Scientist: This site on the response regulator MprA from Pirellulaceae mixes charged and polar side chains with exposed leucines, a tyrosine and a stretch of strand. How does a nanobody cover the greasy parts while satisfying the polar ones?

The target sequence, possibly a single domain, is MNTILLIDDDELDQYLCSRVFKRSGLSLNLLTASDGVEALELLSDTERCPDLILLDINMPRMNGLEFLTEFSKFEHRDLPVIVMLTSSDQRSDREAAMKHPAVKDYFLKPLCKEMIEKLVSLVQAAKADVEAKEQE

The starting nanobody is QVKLQESGGGLVQPGESLTLSCAVSVRVSDAAPIGWYRQAPGKQREMVASIFSSGRLLYLDSVKGRFTVSRDNTKNTVKLQMNSLKPEDTAIYYCNAIFRRRGVWDEYWGQGTQVTVSS

Folding the sequences together gives this model.
């Protein structure tokens, strides 16, 4: 797990996540976007795709569920893994997000160390699947 | 290159006040967040006060009501007013700023200024 895109409009939440990742000791590249529109622009303009997207729901211009709809229009392999990281605990939001195949889990804020361990495992599993397909 | 330069530290008695200032070599309004950290001997560096681009302020609980962070966009400075200083406030105080450039968080630190409150 090398590159993470955090999509969240709240500067404090972005800051707190950056501190949790820094304390984890993992050597990571953290990218951030403040809404779904900025996120799609970063994903189209970067030479390196993220391994993981952490996605909030409540954002201006393009919220997290709208982002998932736009993102699903493009053909994707097993990467990036998407994990929701949001303050919403509504079942309708969870159900809508989890319908997307790229979405692997749904976490409630705040980000914690145990969640990082799960994120690493999800990315490792997805990388193993990509590598297995390339050997075929 | 972004440069941060702190000033205003020193030796004071308990109950006295100090004002720290941080000069920023670029537009201070482009930083989010910007503020102050401190590090006491043998302890980890901790956030003291921060200003976010929305104007939201965040303070360490132990300094709330005593410390005030402010930003002057005209002078490109961030200040920390420290009132009712206690020996527990003794530390090196660092200016810290984060700039976002094409999604990447660029973090900068000053050299630090010593604040010593005699016990």
């Amino acid at each position: 797990m090398n590159t993470i895109l955090l999509i969240d409009d709240d500067e404090l939440d972005q800051y707190l996540c950056s501190r949790v990742f820094k304390r984890s000791g993992l050597s990571l590249n953290l990218l951030t976007a403040s809404d779904g529109v900025e996120a799609l622009e970063l994903l189209s303009d970067t030479e390196r795709c993220p391994d993981l997207i952490l996605l909030d729901i409540n954002m201006p211009r393009m919220n997290g569920l709208e982002f998932l709809t736009e993102f699903s229009k493009f053909e994707h392999r097993d990467l990036p893994v998407i994990v929701m990281l949001t303050s919403s605990d509504q079942r309708s939001d969870r159900e809508a997000a989890m319908k997307h195949p790229a979405v692997k889990d749904y976490f409630l804020k705040p980000l914690c160390k145990e969640m990082i361990e799960k994120l690493v495992s999800l990315v490792q599993a997805a990388k193993a699947d990509v590598e297995a397909k390339e050997q075929e | 290159q972004v440069k941060l330069q702190e000033s205003g530290g020193g030796l004071v008695q308990p109950g006295e006040s100090l004002t720290l200032s941080c000069a920023v070599s670029v537009r201070v309004s482009d930083a989010a967040p910007i503020g102050w950290y401190r590090q006491a001997p043998g302890k980890q560096r901790e956030m003291v006060a921060s200003i976010f681009s929305s104007g939201r302020l965040l303070y360490l609980d132990s300094v709330k009501g005593r410390f005030t962070v402010s930003r002057d966009n005209t002078k490109n400075t961030v200040k920390l007013q420290m009132n009712s200083l206690k020996p527990e406030d003794t530390a090196i105080y660092y200016c810290n700023a984060i700039f976002r450039r094409r999604g990447v968080w660029d973090e900068y630190w000053g050299q630090g200024t010593q604040v010593t409150v005699s016990s």

Colleague: We can compare replacements against the incumbent, the best design so far, numbering each chain sequentially. Every structure and every verdict on binding is a prediction from a modeled interface, not a measurement.

Scientist: The first step is R56Q+W105Q. The binder's Arg56, in CDR2, touches the target's Leu12. Trp105, in CDR3, lies against the target's Gln14, Tyr15 and Thr32, hydrogen-bonding to the last.

Colleague: The pair ranks higher and becomes the incumbent. Gln56 still touches Leu12, while Gln105 keeps only a contact with Thr32. Those contacts don't explain the gain, and neither replacement can take the credit alone.

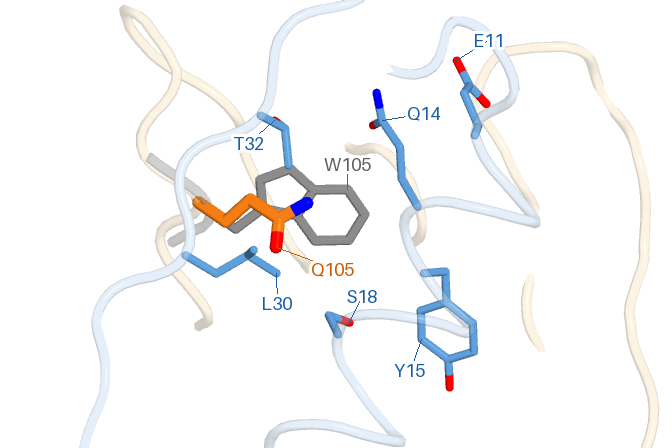
W105Q near target Gln14, Tyr15 and Thr32, with the old side chain gray, the new one orange and target residues blue. These views use one predicted model apiece and draw its polar contacts as dashes; the text counts only contacts that most of the models share.

Scientist: What about E107M? The binder's Glu107, in CDR3, forms salt bridges with the target's Arg19 and Lys22.

Colleague: It ranks far lower, and no reliable binding pose emerges. Methionine is uncharged, so this basic patch of helix probably needs the carboxylate as a partner.

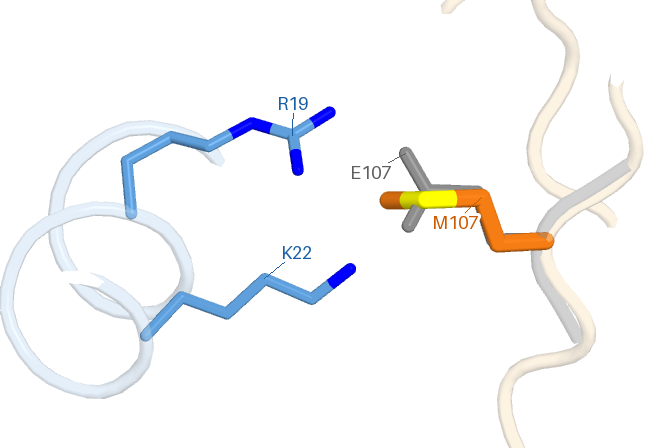
E107M overlaid on the incumbent's pose, beside target Arg19 and Lys22.

Scientist: And F52L? The binder's Phe52, in CDR2, rests against the target's Glu11, Leu12 and Tyr15.

Colleague: That also ranks far lower, with the binder's placement uncertain. Leucine is hydrophobic too, but presumably cannot cover the helix as a broad, flat ring does.

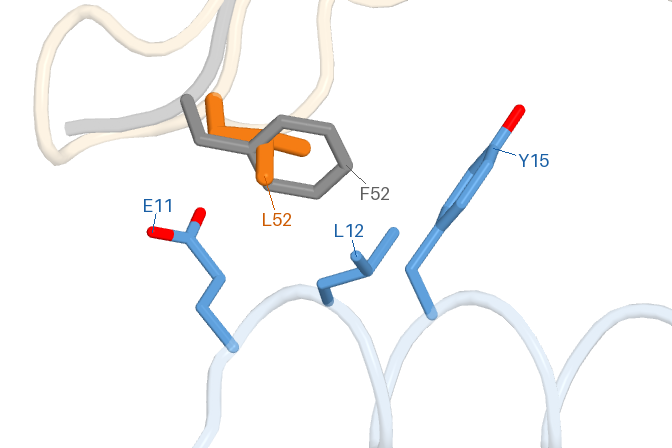
F52L with target Glu11, Leu12 and Tyr15.

Scientist: Next is Q105Y, where the binder's glutamine touches only the target's Thr32.

Colleague: Tyrosine ranks higher and is carried forward. It contacts the target's Gln14, Ser18, Leu30 and Thr32, and its backbone hydrogen-bonds to that of Leu30. The binder's Val104 also regains contact with the target's Leu31. The ring seems to fill the space between helix and strand, steadying the loop.

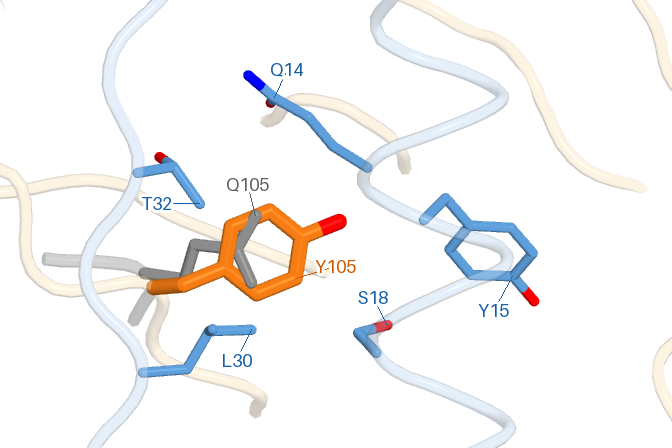
Q105Y among target Gln14, Ser18, Leu30 and Thr32.

Scientist: Then what does V104G do, given that this CDR3 valine sits against the target's Leu31?

Colleague: The design ranks far lower and has no dependable pose. Glycine removes a hydrophobic contact and adds flexibility right after the binder's Gly103, and either could unsettle the loop.

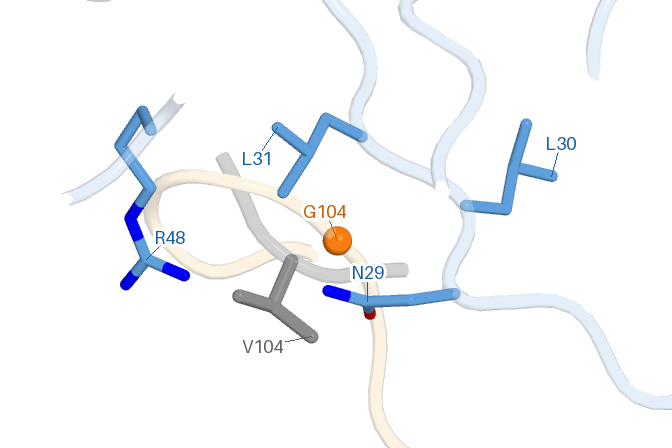
V104G overlaid on the incumbent's pose, near target Leu30, Leu31 and Arg48.

Scientist: How about S53Q? The binder's Ser53, in CDR2, hydrogen-bonds to the target's Glu11 through both side chain and backbone.

Colleague: The ranking is about level, so the incumbent stays. Gln53 keeps the backbone bond, and the backbone of the binder's Ser54 now bonds to Glu11 too, perhaps making up for the lost hydroxyl.

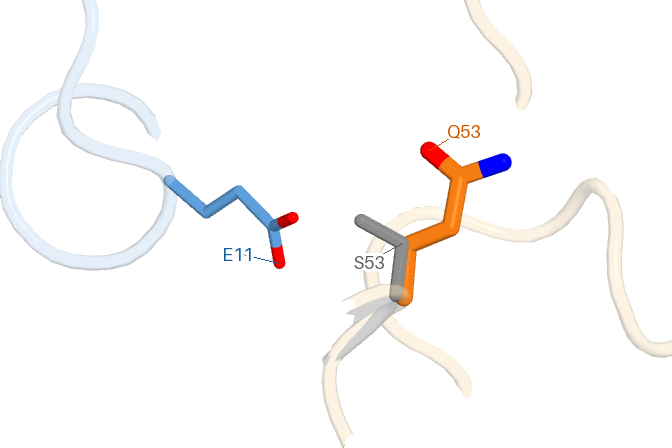
S53Q beside target Glu11.

Scientist: Take R100N. The binder's Arg100, in CDR3, hydrogen-bonds to the backbone and side chain of the target's Thr32 and forms a salt bridge with its Glu38.

Colleague: There is little change in rank, and arginine stays. Asn100 retains a hydrogen bond to Thr32 but loses the salt bridge. That charge pair apparently adds little, as is common for pairs exposed to water.

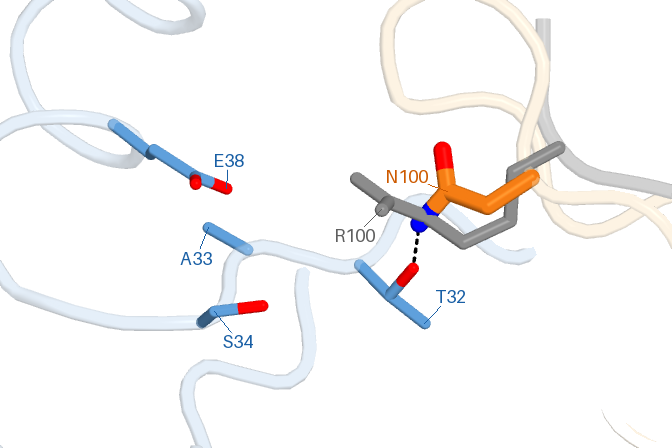
R100N near target Thr32 and Glu38.

Scientist: What about F52I+V104L? The binder's Phe52 covers the target's Glu11, Leu12 and Tyr15, and Val104 meets its Leu31.

Colleague: Together they rank far lower. Ile52 touches only Glu11, while Leu104 reaches the target's Asn29 as well as Leu31. The binder's Arg100 gains a hydrogen bond to Gln14, but its framework Tyr37 loses one to Arg19, and Glu107 loses its bridge to Lys22. Given F52L, I suspect the missing ring, though this step cannot separate the replacements.

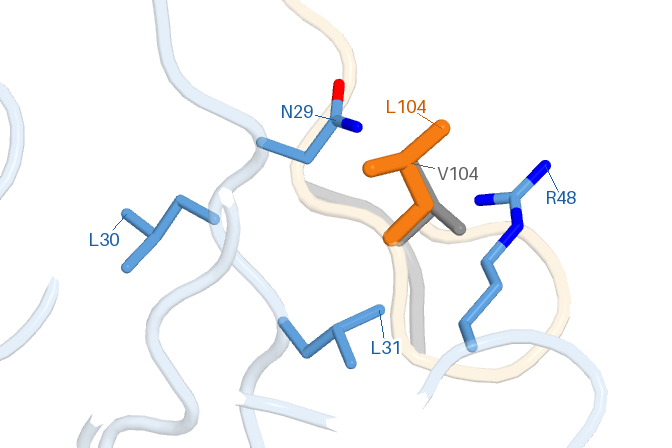
V104L near target Asn29 and Leu31.

Scientist: Now Y105D. The binder's tyrosine touches the target's Gln14, Ser18, Leu30 and Thr32, with a backbone bond to Leu30.

Colleague: Aspartate ranks lower and makes no lasting contact with the target. The binder's Arg100 loses a bond to Thr32 and Val104 leaves Leu31, although CDR2 gains contacts with Glu11 and Leu12. A short, charged side chain probably cannot hold CDR3 against the strand.

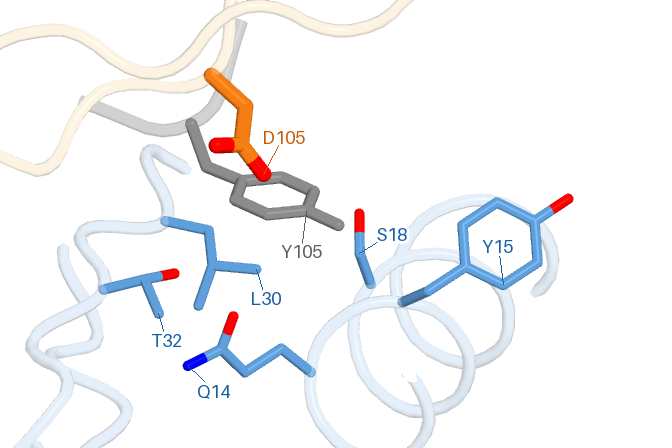
Y105D with target Gln14, Ser18, Leu30 and Thr32.

Scientist: How does F52M fare, with methionine replacing the binder's ring against target Glu11, Leu12 and Tyr15?

Colleague: It ranks lower. Met52 keeps Glu11 and Leu12 but misses Tyr15. The binder's Tyr37 also loses its bond to Arg19, and Tyr105 its contact with Gln14. A flexible chain may mimic part of the ring's coverage without supplying its aromatic face.

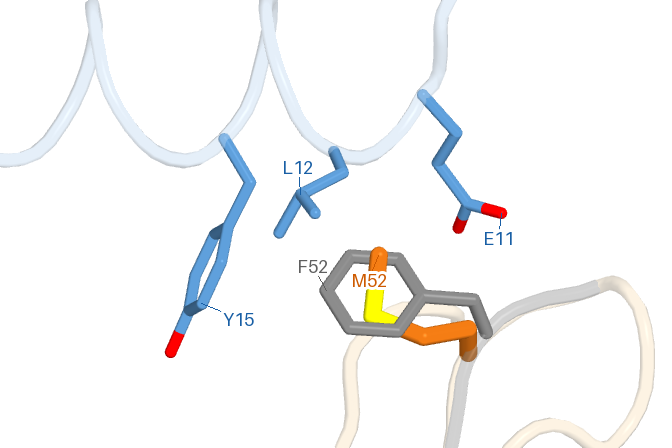
F52M beside target Glu11, Leu12 and Tyr15.

Scientist: And R100H, at the binder arginine that bonds to the target's Thr32 and pairs with Glu38?

Colleague: It is roughly a tie, leaving the incumbent in place. His100 touches and hydrogen-bonds to Thr32. The backbone of the binder's Arg102 gains a bond to the target's Arg48, while Tyr105 loses Gln14. Again, the Glu38 salt bridge looks dispensable.

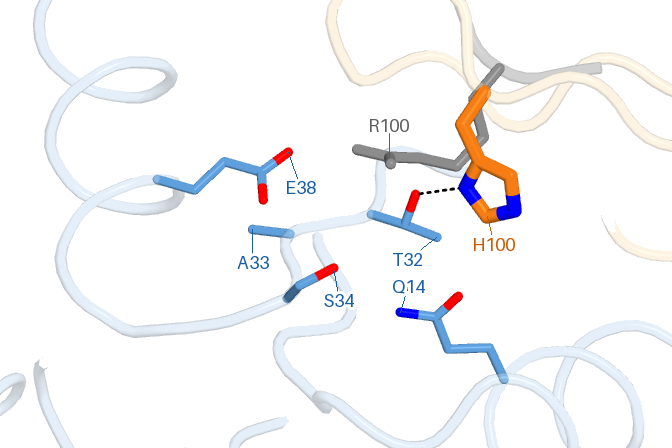
R100H near target Gln14, Thr32 and Glu38.

Scientist: Consider A32S. The binder's Ala32, in CDR1, touches the target's Glu11.

Colleague: Serine ranks higher, giving a new incumbent. It hydrogen-bonds to Glu11. The binder's Arg100 trades a bond to the target's Thr32 for contact with Glu11 and a bond to Gln14, and Arg102's backbone bonds to Arg48. Ser53's backbone bond to Glu11 and Tyr105's contact with Gln14 disappear. The likely benefit is a polar partner for the carboxylate with little added bulk, though the rearrangement may contribute.

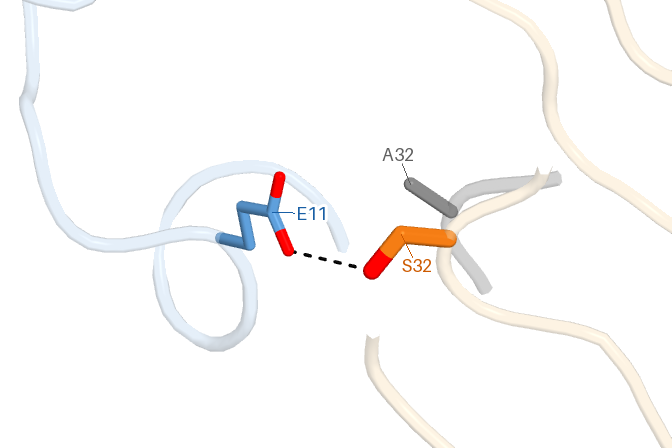
A32S beside target Glu11.

Scientist: What happens with S32N, replacing the binder serine that bonds to the target's Glu11?

Colleague: Asparagine ranks far lower, although it still bonds to Glu11. The binder's Ser53 loses its bond to Glu11, and Arg100 loses both Glu11 and Gln14. In exchange, Ser54 bonds to Glu11 and Ile98 touches the target's Tyr15. The larger amide may crowd its neighbors, so the hydrogen bond alone seems insufficient.

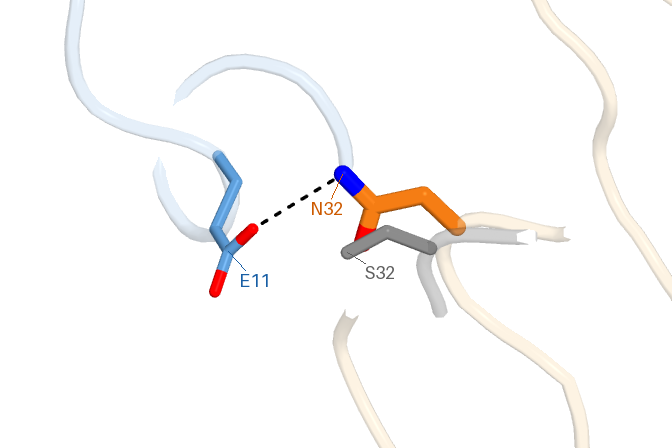
S32N beside target Glu11.

Scientist: Next, Y105I. The binder's Tyr105 now touches the target's Ser18, Leu30 and Thr32, and hydrogen-bonds to Ser18 and the backbone of Leu30.

Colleague: This ranks far lower. Ile105 still touches Leu30 and Thr32, but Ser18 and the backbone bond are gone. The binder's Val104 leaves Leu31 and Arg100 leaves Glu11, while Gln56 and Ile98 pick up Leu12 and Tyr15. Isoleucine presumably lacks the reach and polar tip to link strand and helix.

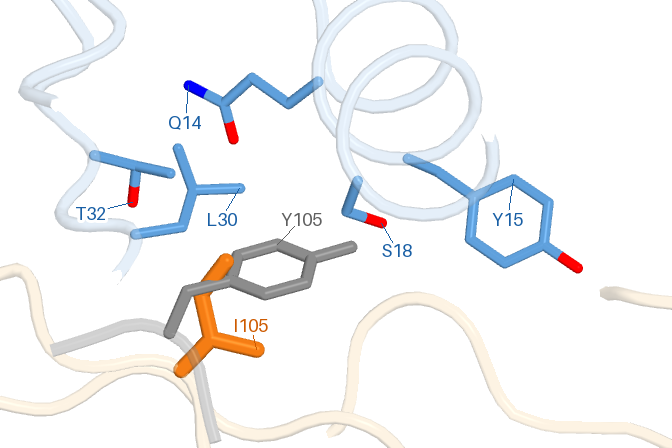
Y105I with target Ser18, Leu30 and Thr32.

Scientist: What about L58Y? The binder's Leu58, in CDR2, contacts the target's Leu12.

Colleague: The replacement ranks far lower, and Tyr58 finds no stable contact. The binder's Phe52 loses the target's Tyr15, which framework Tyr37 and Met47 now touch. Tyr37 also loses Arg19, and Arg100 shifts from Glu11 to the target's Thr32. The bulkier ring may push the interface out of register.

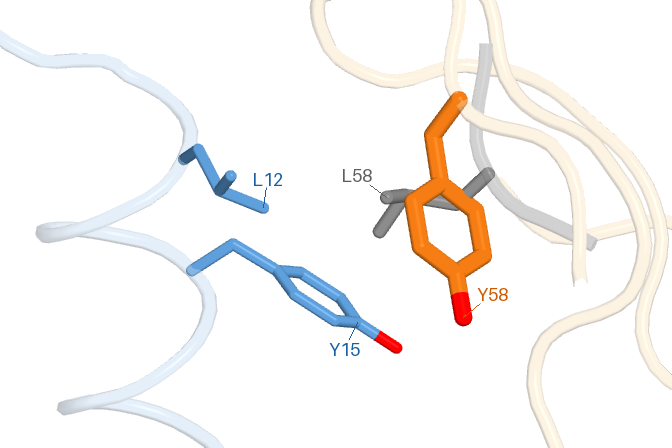
L58Y near target Leu12 and Tyr15.

Scientist: And V104G on the present incumbent, where the binder's valine still meets the target's Leu31?

Colleague: Once more it ranks far lower, with no trustworthy pose. The binder's Ser32 evidently cannot make up for the lost contact or a looser loop.

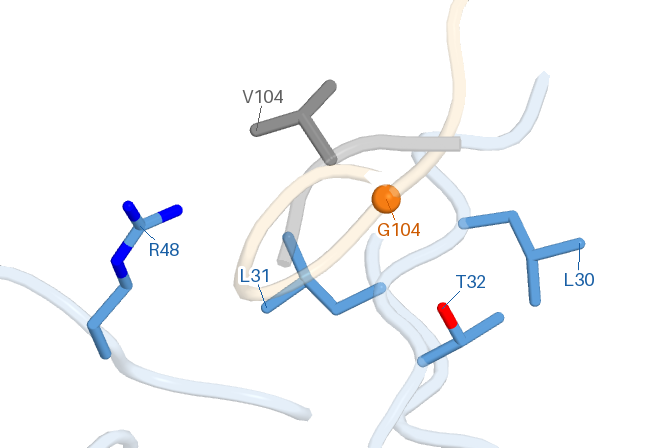
V104G overlaid on the incumbent's pose, near target Leu31, Thr32 and Arg48.

Scientist: Which design comes out best overall?

Colleague: The one carrying A32S+R56Q+W105Y. It ranks far higher than the start, with a confidently predicted interface.

Its sequence is QVKLQESGGGLVQPGESLTLSCAVSVRVSDASPIGWYRQAPGKQREMVASIFSSGQLLYLDSVKGRFTVSRDNTKNTVKLQMNSLKPEDTAIYYCNAIFRRRGVYDEYWGQGTQVTVSS

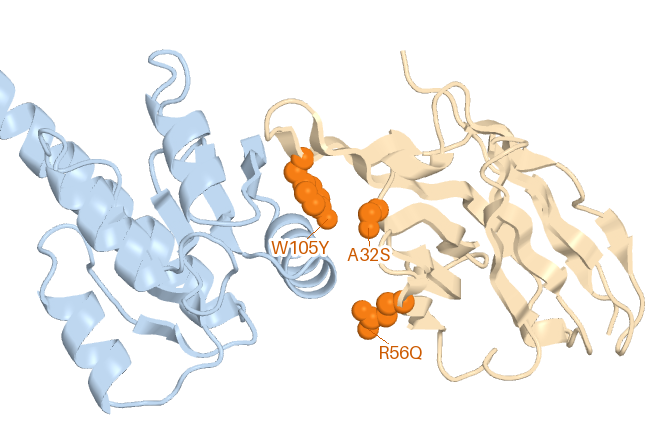
The final complex, with the target pale blue, the binder pale orange and side chains that differ from the start as orange spheres.

Scientist: So what does this target want from a binder?

Colleague: Along the helix, the predictions favor a small hydroxyl at binder position 32 for the target's Glu11, phenylalanine at 52 across Leu12 and Tyr15, leucine at 58 against Leu12, and an acid at 107 facing Arg19 and Lys22. The binder's Pro33 and Tyr37 also meet Tyr15, but are untested.

Along the strand, they favor valine at binder position 104 against the target's Leu31, and tyrosine at 105 reaching from Leu30 to Ser18. The backbones of Gly103 and Tyr105 pair with those of the target's Thr32 and Leu30. Binder positions 53 and 100 tolerate the polar alternatives tried.

The predictions argue against losing the ring at 52 or 105, adding bulk at 32 or 58, placing glycine at 104, or removing the charge at 107.